Target, a lectin from Actinomycetes (possibly a single domain of it): ATGQISGLGGKCVDVAAGGTANGTAVQLYDCNGTAAQQWSVGGDGTIRALGKCLDVASGGTANGTQVQLWDCNGSAAQQWATPAARDIVNPQADKCLDVTGGSAVNGARLQIWTCTGAANQKWTVTR

Starting design, a 63-residue minibinder: DDLVDRFASFELIMRFARVAIARTGSLMTKAEFRRFLVRYFGMDVTDAELDELYRRYRERMGQ

Computed backbone of the complex, before any changes:
Amino acid sequence: ATGQISGLGGKCVDVAAGGTANGTAVQLYDCNGTAAQQWSVGGDGTIRALGKCLDVASGGTANGTQVQLWDCNGSAAQQWATPAARDIVNPQADKCLDVTGGSAVNGARLQIWTCTGAANQKWTVTR
Amino acid sequence: DDLVDRFASFELIMRFARVAIARTGSLMTKAEFRRFLVRYFGMDVTDAELDELYRRYRERMGQ
């Protein structure tokens, strides 16, 4: 199934400007129904949009490592657990998908961060 | 009565478990594996279910 992933402020996970280049920023943005906000959660552990994968930049594990769009490559940087607690977790880092700064502004970058249980790390995923 | 099919494929569980080994340098204990199943898969299993899954985990990763 493909659909939006919504979170803080009722906003959506969004590929910046609908760009498809590797390294394109993934951000929080007003839900708008575009392909840039249509994500497929795969049984293989990937989360995909625009033919590419949600990716932890450079396979980083530190708090604040940015999340981006990148060619699907089977790496641990592209593995995401979506347990029932509305977290989206990268097992390699053991960290949660997180809205930088905790504020629901359009364009706020997504990152990985120590899982806190706070609203900026809670997501509603279309299955 | 395949417990794994209710929540996630065994292959996905092992894929994430392999990453956990890379992070920590060792196989998980049974207690750690239970927490892992809850944390990444939402799987709150019985003791008997855990014993079987842990046996399979050790066979896969210990070989």

The site was a patch of target strands and loops, with nonpolar surface around A81, V89 and P91 and acidic residues at D44 and D94. The binder met it with L12, R15, F16, V19 and R23 from helix 2, and with R39 and Y40 from helix 3. All structures and binding changes here came from computation, not measurement. Each design was built on the best one so far, which I call the current lead, and compared with it.

With V19A present, the binder's hold on the target was predicted to tighten. Valine at this helix 2 position had rested against the target's P91 and Q92, and alanine kept both contacts despite its smaller size. Binder R23, a turn further along, gained a contact with target A93. Alanine's preference for helices or a small shift in seating may have helped. This design became the current lead.

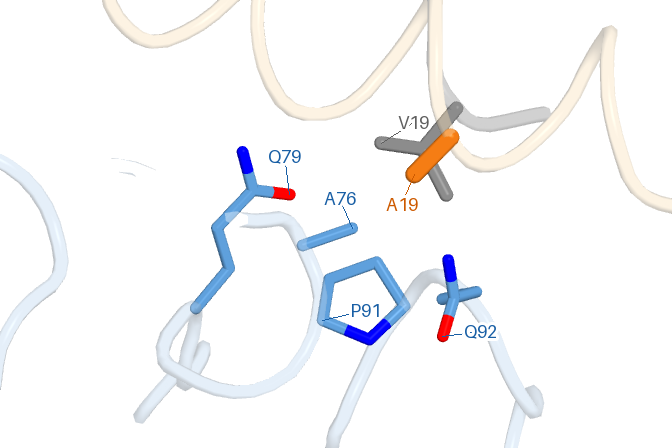
V19A beside target A76, Q79, P91 and Q92, with the old side chain in gray, the new one in orange and target residues in blue. In every panel, a dashed line is a polar contact in that particular model; the discussion ignores those that don't recur across predictions.

Given Y40R, the next design was expected to fall far short of the current lead in binding. The helix 3 tyrosine had lain against target A81, V89 and P91 while hydrogen bonding to D94. With arginine, the binder could not be placed reliably. A positive charge near an aspartate looks attractive, but a flexible, charged chain was presumably a poor substitute for a ring over that nonpolar surface.

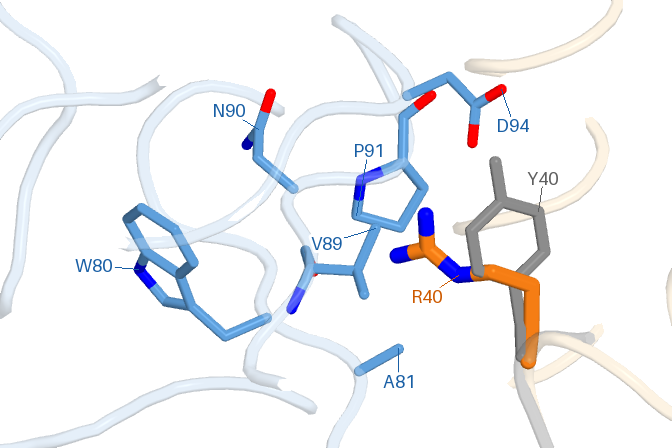
Y40R laid onto the earlier design's pose, near target A81, V89, P91 and D94.

F16H probably left the binder holding the target much less tightly, according to the prediction. The phenylalanine on helix 2 had covered target G45, Q79, W80, A81 and P91, and the histidine design had no dependable bound arrangement. Histidine is aromatic but smaller and more polar, which suggests that a ring alone was not enough here.

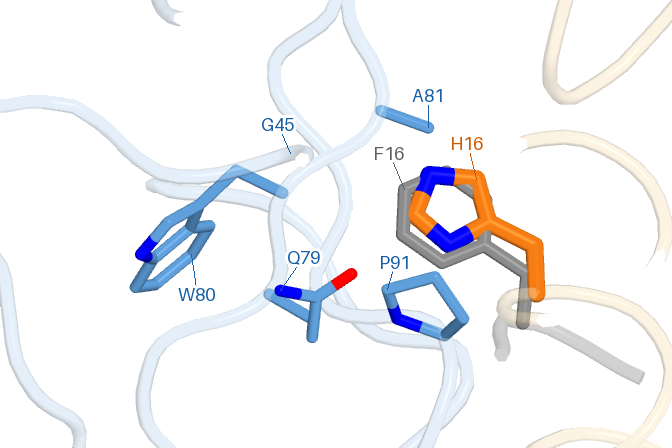
F16H among target G45, Q79, W80, A81 and P91.

For the F16L design, computed affinity fell steeply relative to the current lead. Leucine still touched target A81 and P91 but no longer reached G45, Q79 or W80. Binder A19 also traded target P91 and Q92 for A76 and Q79, and binder R15 picked up packing against target D44. My reading is that leucine, although hydrophobic, could not fill the space of the flat ring, so the helix settled differently.

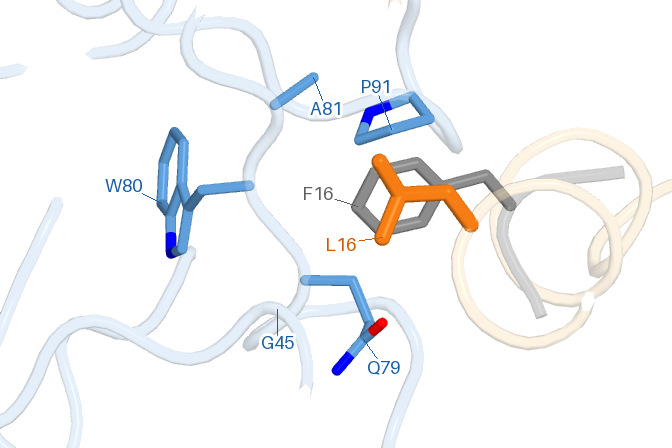
F16L with target G45, Q79, W80, A81 and P91.

With L12M, F16M, R23H and R39L present together, the modelled hold loosened greatly. No trustworthy complex emerged. In the current lead, binder L12 touched target D44, binder R23 hydrogen bonded to the backbone of target P91, and binder R39 formed a salt bridge with target D94. Losing both arginines along with the F16 ring offered several plausible causes, none of them isolated.

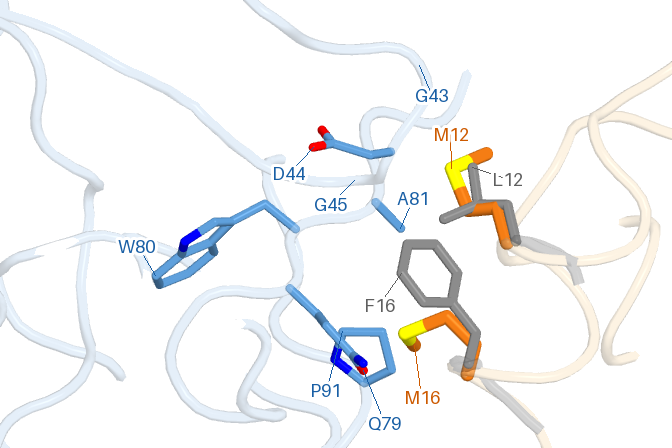
F16M and L12M overlaid on the earlier design's pose, near target D44, Q79, W80 and P91.

Given A19I, the design was expected to surpass the current lead in binding. Isoleucine retained the contacts with target P91 and Q92 and extended to A76 and Q79, while binder R23 gave up its contact with target A93. The wider coverage probably explains the gain. Size alone was not the rule, however, because the intermediate valine had done worse than alanine. The I19 design became the current lead.

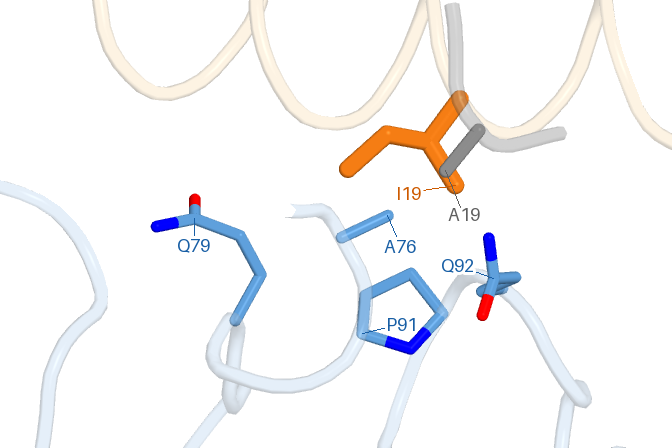
A19I next to target A76, Q79, P91 and Q92.

R15F was predicted to leave the binder much more weakly attached. The helix 2 arginine had hydrogen bonded to the backbone of target D44 and leaned on Q79. Phenylalanine preserved only the Q79 contact, since its side chain has no donor for such a bond. Losing that bond, and perhaps the positive charge near an acidic loop, was the likely cost.

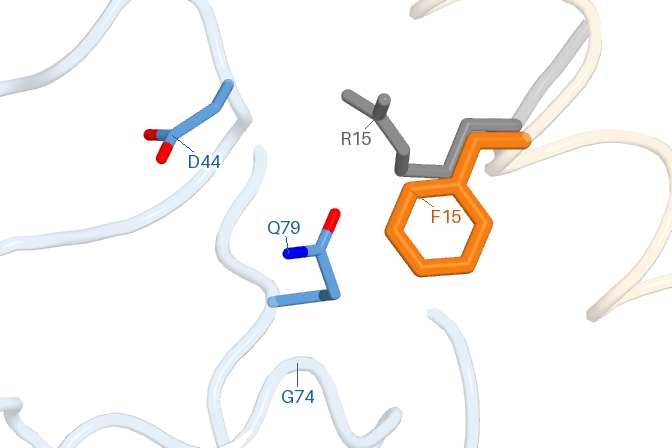
R15F near target D44, G74 and Q79.

For the L12T design, predicted affinity dropped sharply. Leucine, early in helix 2, had packed against target D44, whereas threonine only grazed G43. Threonine is shorter and branches at the beta carbon, which helices tend to disfavor, so both reach and helix stability may have suffered.

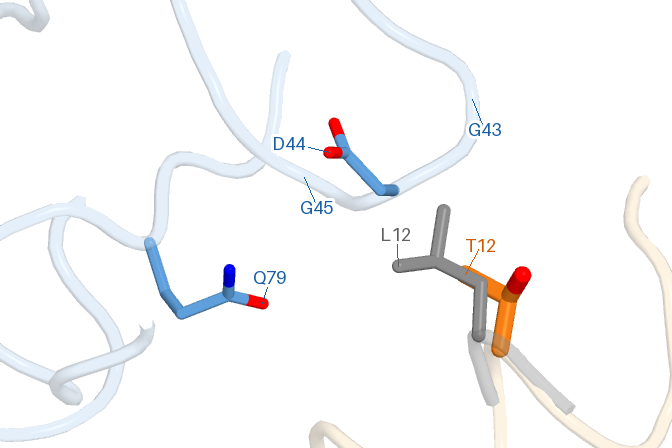
L12T beside target G43, D44, G45 and Q79.

Once I19L, R23Y, R39H and Y40I were introduced, the computed grip became far weaker. The binder had no well-defined position on the target. These mutations reshaped residue 19 and removed the side chains that bonded to target D94 and the backbone of P91. Loss of those polar contacts is a reasonable explanation, though the individual effects could not be separated.

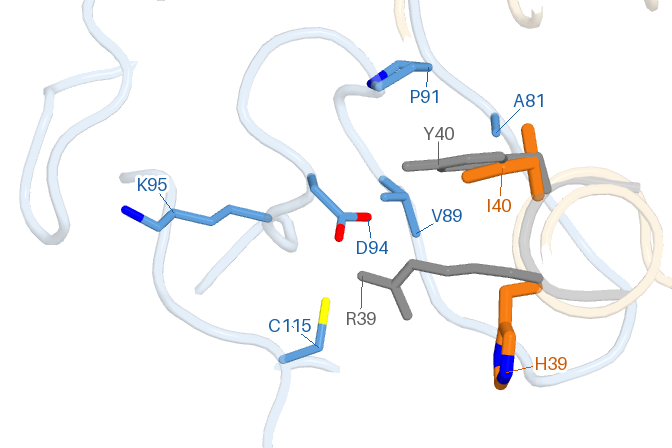
Y40I and R39H placed on the earlier design's pose, near target A81, V89, P91 and D94.

Given L12F, F16A, R39I and Y40H, the design was expected to bind far less well than the current lead. Its placement was too uncertain to read new contacts from. Alanine removed the ring that had covered target Q79 through A81, isoleucine could not form a salt bridge with target D94, and histidine lacked tyrosine's reach. Any of these, or the bulkier residue 12, could have contributed.

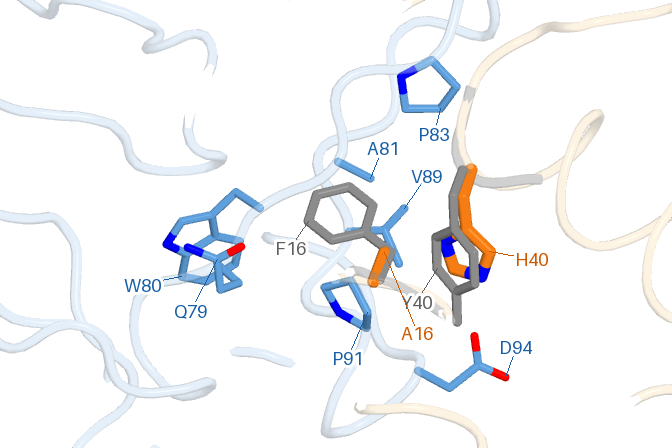
Y40H and F16A laid onto the earlier design's pose, near target W80, A81, V89, P91 and D94.

V4D, F16I, I19F and R23P together probably left binding much weaker, going by the modelling. No convincing bound structure was found. Binder V4, on helix 1, had made no lasting target contact, but the other positions all met the target from helix 2. Proline could not reproduce arginine's hydrogen bond to target P91 and may have distorted the helix, on top of the altered packing at 16 and 19.

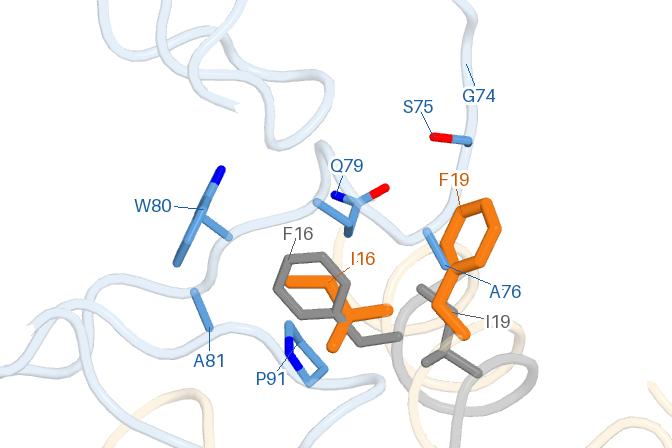
I19F and F16I near target A76, Q79, W80, A81 and P91.

For the V38E design, predicted affinity stayed about level with the current lead. Both valine and glutamate at this helix 3 position only brushed target P83. The new charge presumably remained in solvent at the rim of the interface, where it mattered little. The mutation was not carried forward.

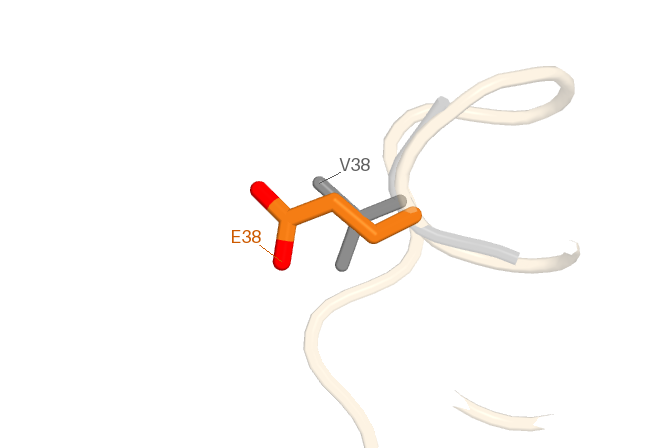
V38E, with no target residue close enough to be drawn.

With L12V in place, the binder's hold was predicted to loosen greatly. Leucine's contact with target D44 gave way to a complex too uncertain to interpret. Valine is nonpolar, so threonine's polarity was unlikely to be the whole explanation earlier. Both replacements were short and beta-branched, which points to reach or helix preference.

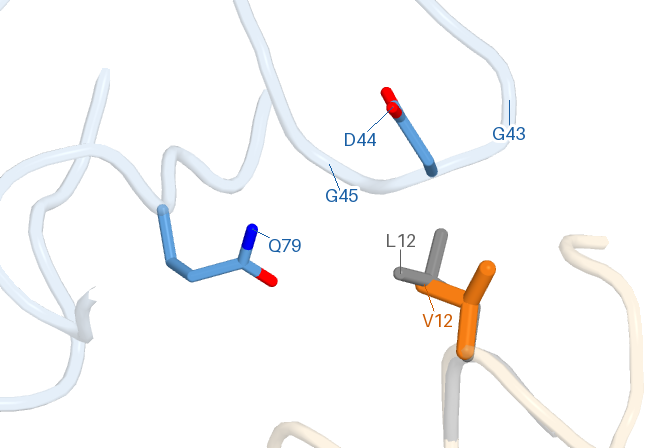
L12V alongside target G43, D44, G45 and Q79.

Given F16L, R39Y, Y40N and F41W, the design was expected to trail the current lead in binding by a wide margin. It found no reliable seat on the target. F16L had already been costly alone, and this design also gave up the charge at 39 and the ring at 40, both beside target D94. Binder F41 had only skimmed target P83, and the effect of enlarging it remained unknown.

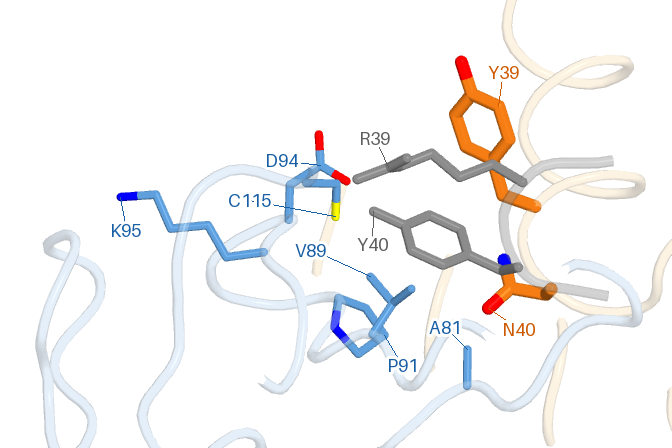
R39Y and Y40N overlaid on the earlier design's pose, near target A81, V89, P91 and D94.

L3F was predicted to leave the binder attached about as tightly as before. Neither leucine nor phenylalanine at this helix 1 position made a persistent target contact, so the added ring apparently had nothing to offer the interface. The current lead kept L3.

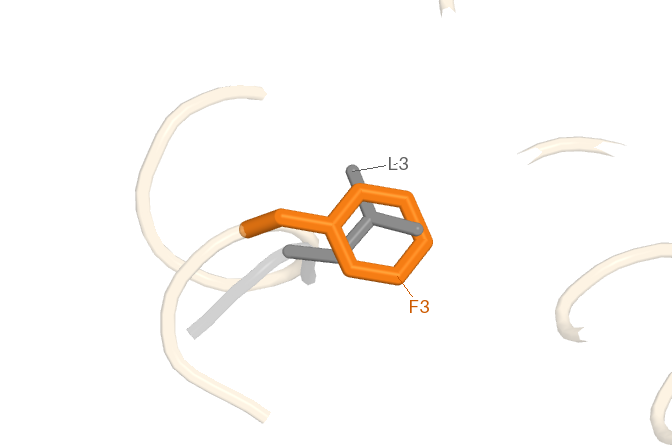
L3F, with no target residue near enough to appear.

For the design combining A20V, R39K, L53V and M61I, computed affinity rose above that of the current lead. Lysine kept the salt bridge to target D94 but lost arginine's hydrogen bond to that residue's backbone. Binder position 20 on helix 2 and positions 53 and 61 on helix 4 had no stable target contact before or after. The contacts therefore did not explain the gain, although changed packing within the binder is one possibility. All four mutations were carried forward as the current lead, with none individually credited.

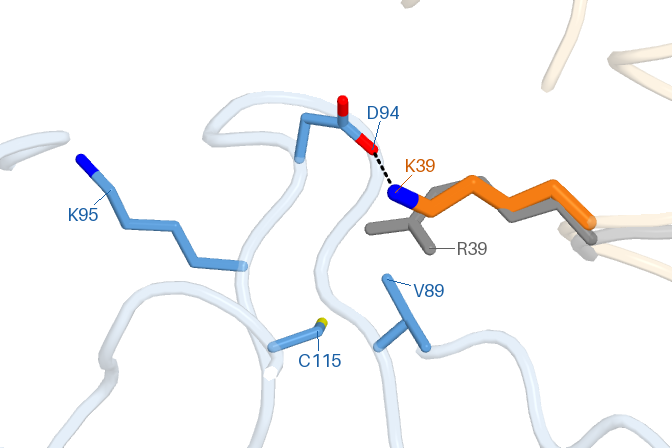
R39K near target V89, D94, K95 and C115.

When L12M, F16Y, K39H and Y40D were present, the modelled hold weakened severely. The bound arrangement was unresolved. Aspartate at 40 replaced a packing ring with a negative charge near target D94, just as the lysine that paired with D94 was removed, so repulsion may have played a part. This design could not show whether tyrosine at 16 or methionine at 12 would be tolerated alone.

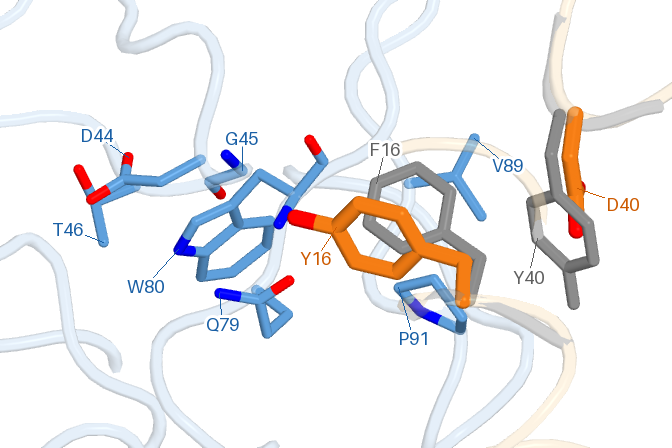
F16Y and Y40D placed on the earlier design's pose, near target G45, Q79, W80, V89 and P91.

Given I19Y, V38R, K39R and M43L, the design was expected to fall short of the current lead in binding. Tyrosine touched target A76, Q79, P91 and Q92 as isoleucine had, and the salt bridge from position 39 survived. Binder R38 just grazed target P83, while binder loop position 43 still had no steady contact. Binder R15 and R23 gained hydrogen bonds to target Q79 and the Q92 backbone respectively, but binder F16 lost touch with target G45. The bulky tyrosine may have nudged F16 out of place, though that was not isolated. Extra hydrogen bonds did not guarantee a better design.

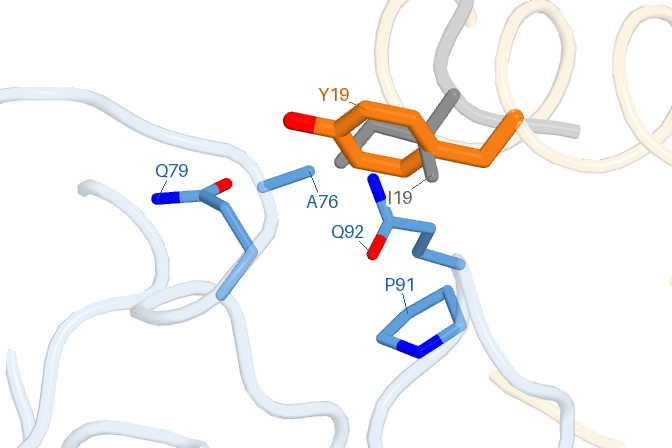
I19Y among target A76, Q79, P91 and Q92.

R23L probably left the binder far less tightly bound, by the computed comparison. In the current lead, this arginine hydrogen bonded to the backbone of target P91, and it both packed against and formed a salt bridge with D94. Leucine merely rested on target Q92. The position seemed to need a long, positively charged hydrogen bond donor.

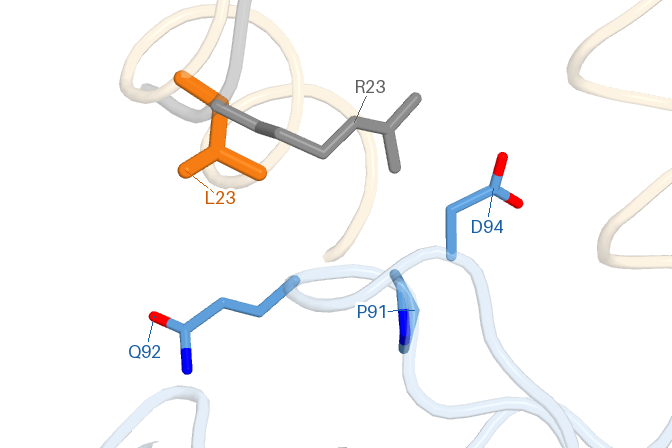
R23L beside target P91, Q92 and D94.

The best design overall was the one that added A20V, R39K, L53V and M61I to V19I, which had been reached by way of alanine. It was predicted to bind far better than the starting design, and its interface was modelled with confidence.

Final design: DDLVDRFASFELIMRFARIVIARTGSLMTKAEFRRFLVKYFGMDVTDAELDEVYRRYRERIGQ

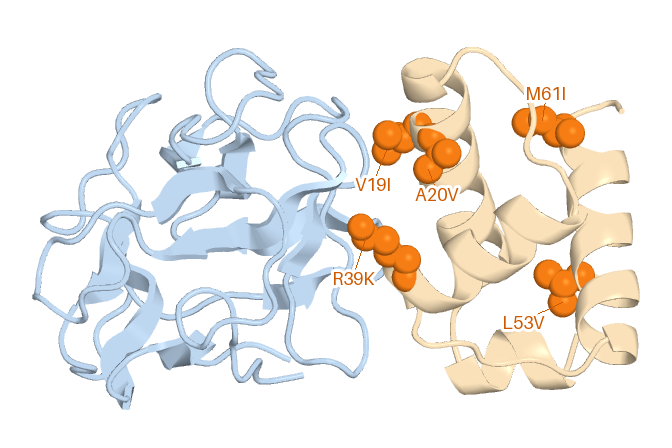
The whole final complex, with the target in pale blue, the binder in pale orange and side chains that differ from the start as orange spheres.

For this target, the predictions favored a nonpolar center flanked by positively charged side chains. In the center, the binder did best with phenylalanine at 16, spanning target G45, Q79, W80, A81 and P91, and tyrosine at 40, covering target A81, V89 and P91 while hydrogen bonding to D94. Position 19 allowed some variation, with isoleucine preferred for what appeared to be its reach from target P91 and Q92 across to A76 and Q79. On the flank at target D44, the favored binder residues were leucine at 12 for packing and arginine at 15 for a backbone hydrogen bond. On the flank at target D94, they were arginine at 23 and a positive residue at 39, which was lysine in the final design.

The predictions argued against smaller or more polar residues at binder position 16, replacing the tyrosine at 40, short beta-branched residues at 12, and hydrophobic substitutes for the arginines at 15 and 23. Every design that changed several of these interface positions at once, including 16 or 40, fared far worse. Single mutations at 3 and 38 made little difference, while V20, V53 and I61 were favored only as a set with K39.